Antibody variants against a bacterial CRM domain-containing protein

The target was a bacterial CRM domain-containing protein, possibly a single domain of it. The site was mostly helical, combining a basic stretch near the N-terminus with an acidic stretch further along the chain.

Target sequence: MTGKQKRFLRALASTMPAVVMIGKGGLEDAVIDSARAAITARELIKVKVLNNAPVDPEETFEELADMLGAELVQVIGHNGVLYKAKKDPKIILPR

Starting antibody Fv: VH: QITLKESGPTLVKPTQTLTLTCTVSGFSLTLKNIHWIRQPPGKALEWLGVIRHDGSTDYNAAFMSRLTITKDNSKNQVVLTMNNMDPVDTATYYCARSLQMTRYFTYWGQGTLVTVSS VL: DIQMTQSPSSLSASVGDRVTITCKASQDIDISLAWYQQKPGKAPKLLIYDAAERRTGVPDRFSGSGYGTDFTFTISSLQPEDIATYFCQQAYEIPLTFGQGTKLEIK

Here is the predicted structure of the unmutated complex.
Amino acid sequence: MTGKQKRFLRALASTMPAVVMIGKGGLEDAVIDSARAAITARELIKVKVLNNAPVDPEETFEELADMLGAELVQVIGHNGVLYKAKKDPKIILPR
Amino acid sequence: QITLKESGPTLVKPTQTLTLTCTVSGFSLTLKNIHWIRQPPGKALEWLGVIRHDGSTDYNAAFMSRLTITKDNSKNQVVLTMNNMDPVDTATYYCARSLQMTRYFTYWGQGTLVTVSS
Amino acid sequence: DIQMTQSPSSLSASVGDRVTITCKASQDIDISLAWYQQKPGKAPKLLIYDAAERRTGVPDRFSGSGYGTDFTFTISSLQPEDIATYFCQQAYEIPLTFGQGTKLEIK
Repeated sequence: MTGKQKRFLRALASTMPAVVMIGKGGLEDAVIDSARAAITARELIKVKVLNNAPVDPEETFEELADMLGAELVQVIGHNGVLYKAKKDPKIILPR
Repeated sequence: QITLKESGPTLVKPTQTLTLTCTVSGFSLTLKNIHWIRQPPGKALEWLGVIRHDGSTDYNAAFMSRLTITKDNSKNQVVLTMNNMDPVDTATYYCARSLQMTRYFTYWGQGTLVTVSS
Repeated sequence: DIQMTQSPSSLSASVGDRVTITCKASQDIDISLAWYQQKPGKAPKLLIYDAAERRTGVPDRFSGSGYGTDFTFTISSLQPEDIATYFCQQAYEIPLTFGQGTKLEIK
């Protein structure tokens, strides 16, 4: 993915609410399943590690991205932006 | 807590082989790539090579003939071996972990100064 | 190999000043550039990656910009604790290469 494409996704995500929350249980199966469903439907999602979660946000987002086969597009504080294109992409990346 | 720590000899004679060990904690070597980077006194950093989560390696072509990186996932150890050391190889040697599968270095060991002299 | 040329090699500024450091790549590296801070006797600390992205926990007075071959690192209001050497690094292709550094001092 090119820098132009990353910057495009980061701009698109800047106003999005988090749709997946990671709490005290960390990356438990229910959280991973929720994230998988969300990214499959939306291609681009924001995930938040709650302040009381006993996990490092950056490490948690890296692990989640690997599990989903997604790209970790951005980490801002406790928020991570993950991207996975559908076979027939909904989001059209610039060239 | 994520840590990396380099250990090994601090003084090596010319022509000898350097062996440095990077011991990691707080993450698994089966999930992260580990790089070796050195810094000659007062000079720019030089990238030496990488061993990836899957055990594959890449080396800087300038050092490739005398450089080997191996690891033992169960011992949390990555080993740098550099043959035929020369006084120009005097540097602080670092092991570093990249951010995800990128080539940006988020965690570094404290470094170990290796002096090569007679 | 991609050469990274950093400018200036040293810089002296007052607390509160805006500081700008530049890095030029010998070929197009897209946005694949990082900025590090290194204090004497310490390992480098990653501040900026992908040319403009601040790592979590890095103060927002630190910023980066650029694309292709020309990159800029800025400290918007210099603080006493910012005394360090700053390096750029290209992450576009192996061997990964670093700028020679800019030594930043307080007047």

All structures and binding effects here came from computation, and none was measured. Numbering is sequential along each chain and follows no antibody scheme. Binder residues are marked VH or VL, and unmarked residues are the target's. Each trial made one swap in the template, the best design up to that point, and was compared with it.

Trial 1 made VH M101K in CDR-H3, and the predicted effect was strongly positive. The methionine had no consistent contact, whereas the lysine rested against Ala70 in a shifted pose. VH Leu31 reached Asp66 and Met67, and VH Lys32 traded its salt bridge with Glu62 for a hydrogen bond to that residue's backbone. Links from VH Arg97 to Glu59 and VL Gly66 to Arg7 were lost. A positive charge probably suited this acidic region, though the lysine formed no salt bridge itself. The variant became the template.

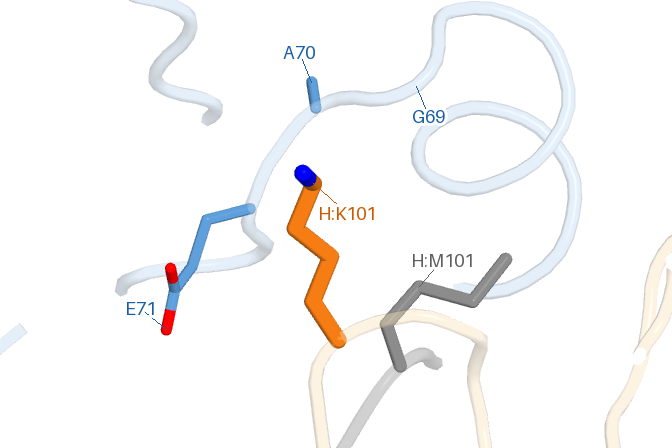
VH M101K near target Gly69, Ala70 and Glu71, with the old binder laid onto the new pose, the old side chain gray, the new one orange and target residues blue. Here and below, any dashes link polar atoms that lie close in one sampled model; only those that persist from model to model count as bonds in the text.

In trial 2, VL R55Y in CDR-L2 was predicted to diminish binding sharply. Tyrosine still lay against Glu58 but could not replace the arginine's salt bridge to it. Contacts also changed elsewhere, with VH Leu31 leaving Met67 and VL Gly66 regaining Arg7. Losing a positive charge beside a glutamate was a likely cost, and the arginine stayed.

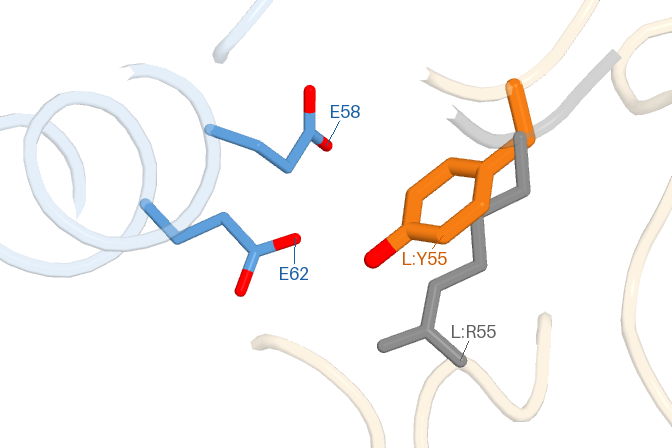
VL R55Y with target Glu58 and Glu62.

Trial 3, VH K32R in CDR-H1, had a negative predicted effect. Lysine had formed salt bridges with Glu63 and Asp66 while bonding to the Glu62 backbone. Arginine bridged Glu62 and Asp66 instead. Contacts were gained at Glu59 and Arg7, but VH Leu31 and VH Leu99 came away from Asp66. Since the charge was unchanged, the broader arginine tip may have fitted less well. The swap was dropped.

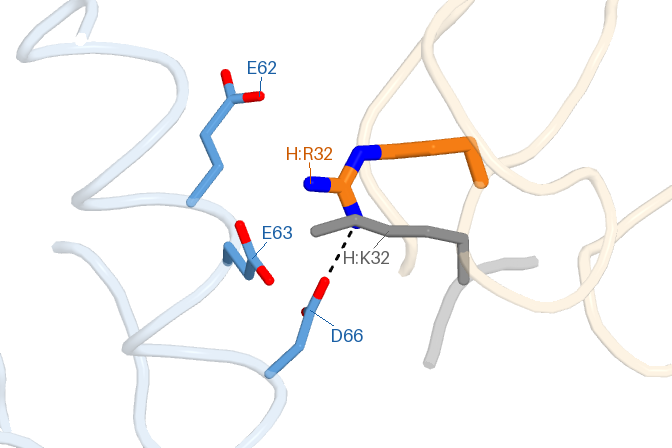
VH K32R with target Glu62, Glu63 and Asp66.

Trial 4 placed VL D50S in CDR-L2, with a strongly negative predicted effect. The aspartate had paired with both Lys6 and Arg10, which neutral serine could not do through charge. That loss was a plausible cause, but the variant could not be placed reliably on the target, so its contacts were unknown. The template stood.

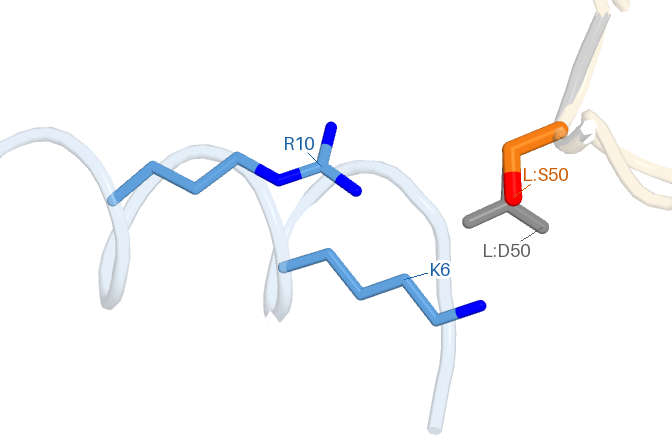
VL D50S laid onto the earlier design's pose, beside target Lys6 and Arg10.

In trial 5, VH L99A in CDR-H3 was predicted to boost binding. Leucine had pressed against Glu62 and Asp66, while alanine touched only Glu62. Salt bridges returned from VH Lys32 to Glu62 and from VH Arg97 to Glu59, and the VL Thr56 backbone bonded to Glu58, although some packing at Asp66 and Lys6 went. Trimming a hydrophobic side chain may have given its charged neighbours room to pair. This swap was carried forward.

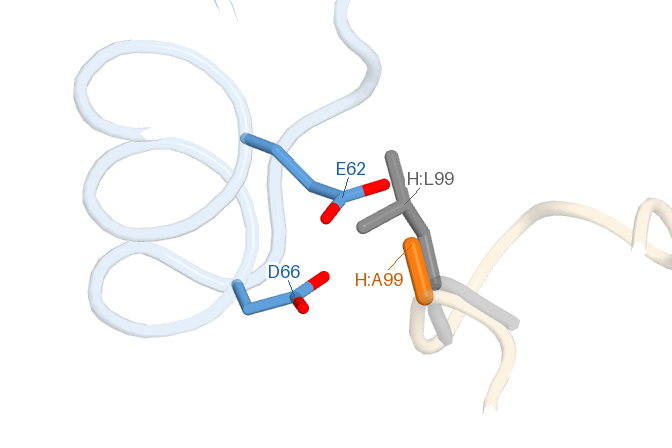
VH L99A with target Glu62 and Asp66.

Trial 6, VL E53Q in CDR-L2, left predicted binding essentially unchanged. The glutamate's salt bridge with Arg10 gave way to a glancing contact from the similarly sized, neutral glutamine. That particular bridge apparently added little, as can happen when charges are well solvated. The template kept its glutamate.

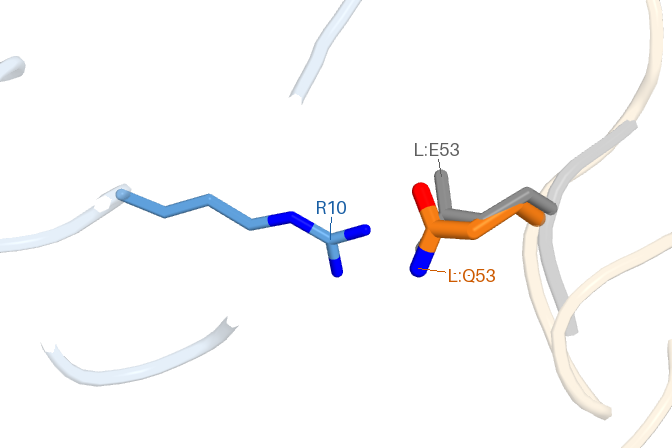
VL E53Q with target Arg10.

For VL D50L in trial 7, the predicted effect was strongly negative. The template's aspartate formed a salt bridge with Lys6, and the leucine variant gave no dependable model of the complex. With polar serine and hydrophobic leucine both faring badly, the negative charge was probably what mattered. The aspartate was retained.

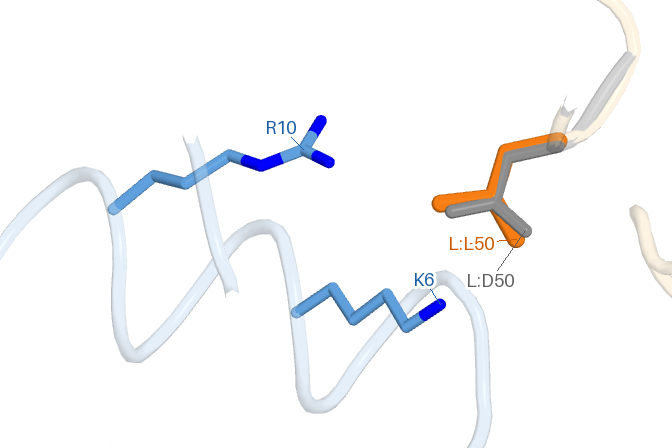
VL D50L laid onto the earlier design's pose, beside target Lys6 and Arg10.

Trial 8 introduced VL D30Y in CDR-L1 and was predicted to diminish binding greatly. Aspartate had sat against Thr2 and hydrogen bonded to the Gly3 backbone, whereas with tyrosine the binding arrangement was uncertain. A small acid often suits the exposed backbone at the start of a helix, and a bulky ring may have been unable to fill that role. The swap was set aside.

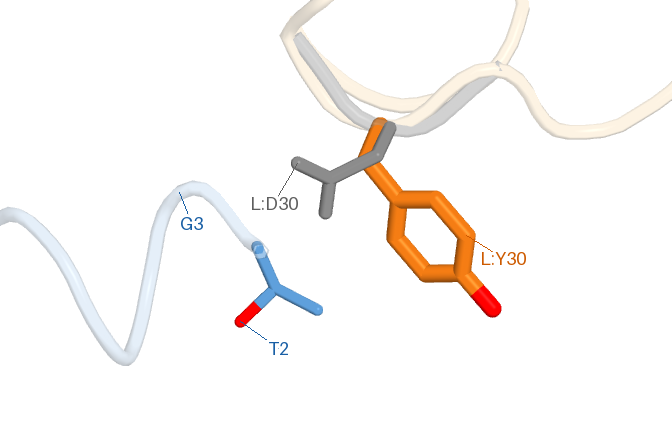
VL D30Y laid onto the earlier design's pose, beside target Thr2 and Gly3.

Trial 9 made VH K32R in the template that now carried VH Ala99, and the predicted effect was negative. Lysine had bridged Glu62, Glu63 and Asp66. Arginine bridged Glu59 and Asp66 and merely leaned on Glu63, while VH Ala99 lost touch with Glu62. In both backgrounds lysine seemed the better shape for this acidic cluster, and it stayed.

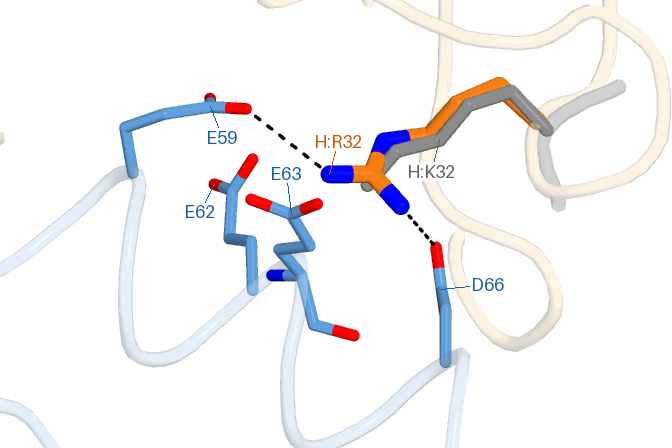
VH K32R with target Glu59, Glu62, Glu63 and Asp66.

In trial 10, VL T56H in CDR-L2 had a roughly neutral predicted effect. Histidine preserved the threonine's packing and backbone hydrogen bond with Glu58, but its side chain bonded to the target's Asp56 in place of Glu58. This looked like an even exchange, and the template was unchanged.

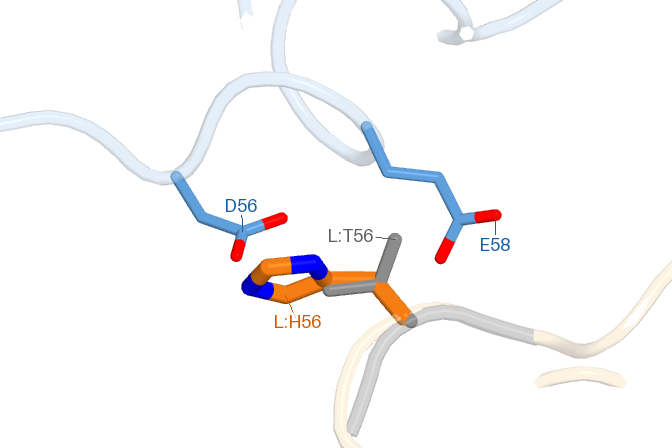
VL T56H with target Asp56 and Glu58.

Trial 11, VL R55G, was predicted to diminish binding severely. Arginine only grazed Glu58 in this template, yet the glycine variant took a different pose, with no lasting contact at that position. So slight a contact did not explain the loss. The arginine may have supported the loop or supplied longer-range attraction, and it was kept.

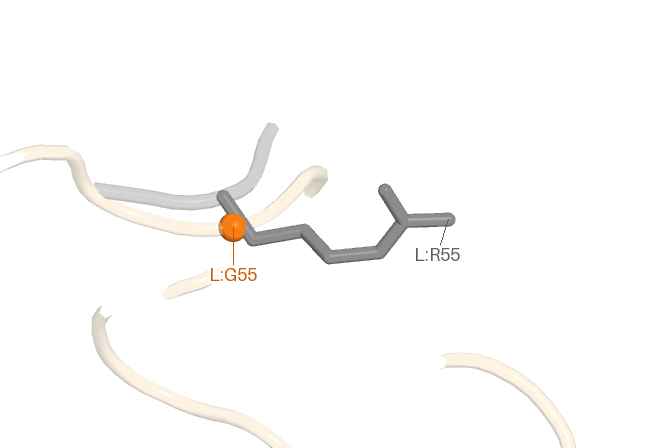
VL R55G, with the old binder laid onto the new pose.

With VL E53D in trial 12, the predicted effect was positive. Glutamate had formed a salt bridge with Arg10 alone, while aspartate paired with both Lys6 and Arg10. Because glutamine had made little difference here, the gain probably came from the shorter side chain holding the charge in a more useful place. The variant became the template.

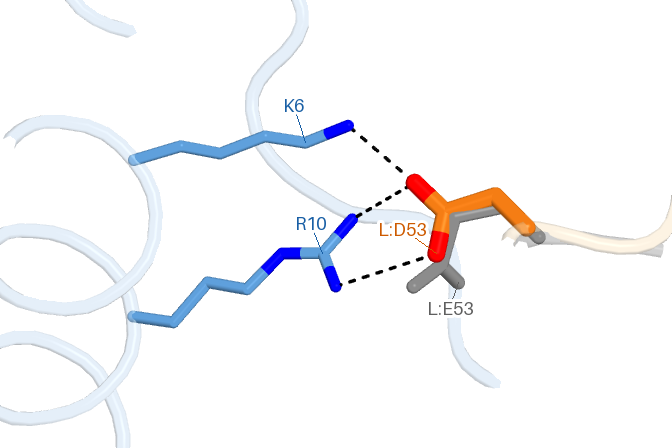
VL E53D with target Lys6 and Arg10.

Trial 13 made VL R55Q, which was predicted to diminish binding. Arginine had rested on Glu58, but glutamine only brushed it, and VH Lys32 lost its packing against Asp66. Like tyrosine and glycine, glutamine removed a positive charge near the acidic helix, suggesting that the charge helped even without a steady salt bridge. The swap was not kept.

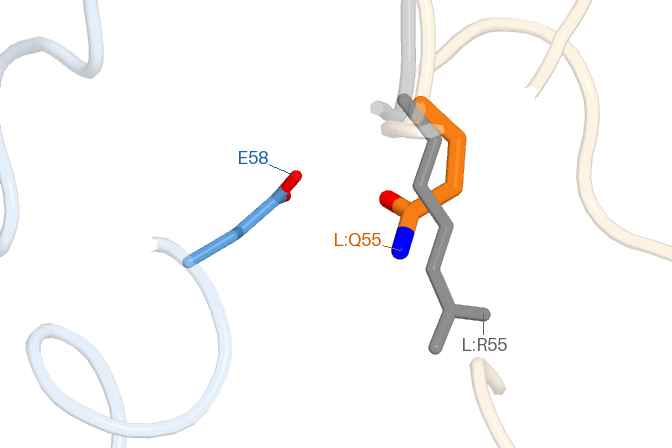
VL R55Q with target Glu58.

In trial 14, VH A99H had a strongly negative predicted effect. Where alanine had simply touched Glu62, histidine packed against and hydrogen bonded to both Glu62 and Asp66. However, VH Lys32 and VH Arg97 each lost their salt bridge with Glu62. The new contacts seemed to displace more valuable ones, and alanine remained.

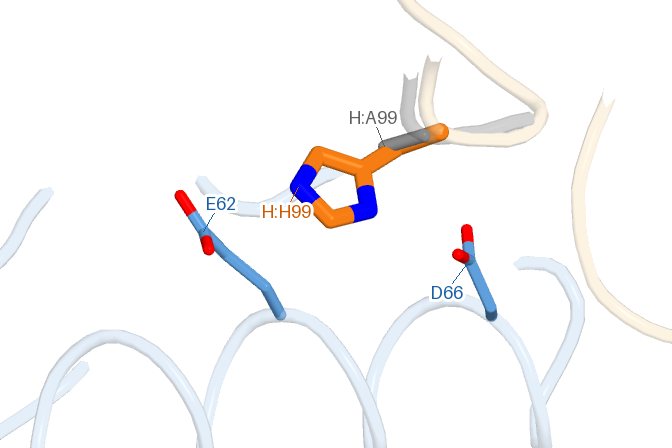
VH A99H with target Glu62 and Asp66.

Trial 15, VH A99Y, was predicted to diminish binding by a wide margin. Tyrosine extended the alanine's Glu62 contact to Asp66, and VL Arg55 gained a salt bridge with Glu59. But VH Lys32 lost its bridge with Glu62, and VH Lys101 left Gly69. As with leucine and histidine, bulk here appeared to crowd the neighbouring charge pairs. The template stood.

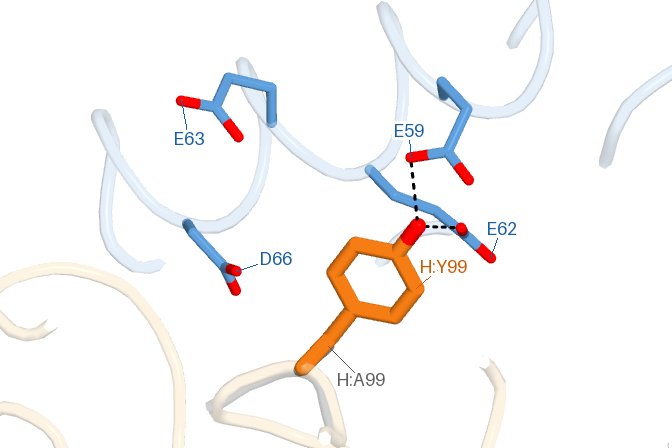
VH A99Y with target Glu59, Glu62, Glu63 and Asp66.

The best design overall was the trial 12 variant, carrying VH M101K, VH L99A and VL E53D. It was predicted to bind far better than the start, and its interface was modelled with confidence.

Final design: VH: QITLKESGPTLVKPTQTLTLTCTVSGFSLTLKNIHWIRQPPGKALEWLGVIRHDGSTDYNAAFMSRLTITKDNSKNQVVLTMNNMDPVDTATYYCARSAQKTRYFTYWGQGTLVTVSS VL: DIQMTQSPSSLSASVGDRVTITCKASQDIDISLAWYQQKPGKAPKLLIYDAADRRTGVPDRFSGSGYGTDFTFTISSLQPEDIATYFCQQAYEIPLTFGQGTKLEIK

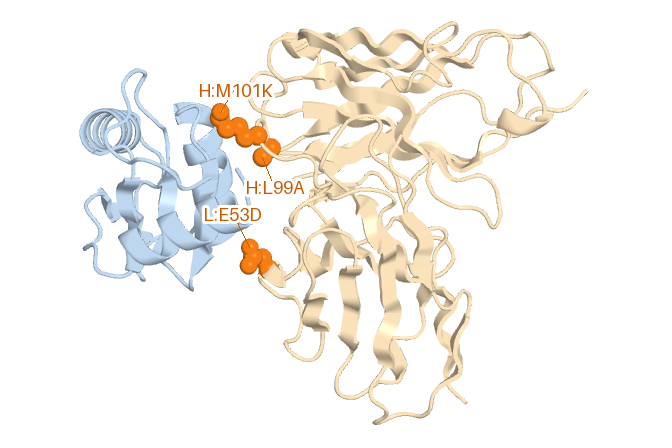
The whole final complex, with the target pale blue, the binder pale orange and the side chains that differ from the start as orange spheres.

Against the acidic helix, the predictions favored positive side chains: VH Lys32 paired with Glu62 and Asp66, VL Arg55 beside Glu58, and VH Lys101 just beyond the helix, over Gly69, Ala70 and Glu71. VH Arg97 bridged Glu59 and Glu62, though it was never varied. Among these charges, a small alanine suited VH position 99. At the basic N-terminal end, the predictions favored short acids, with VL Asp30 at the Gly3 backbone, VL Asp50 at Lys6, and VL Asp53 at Lys6 and Arg10. VL position 56 accepted either threonine or histidine. The predictions argued against bulk at VH 99, arginine at VH 32, an aromatic ring at VL 30, and uncharged replacements at VL 50 or VL 55.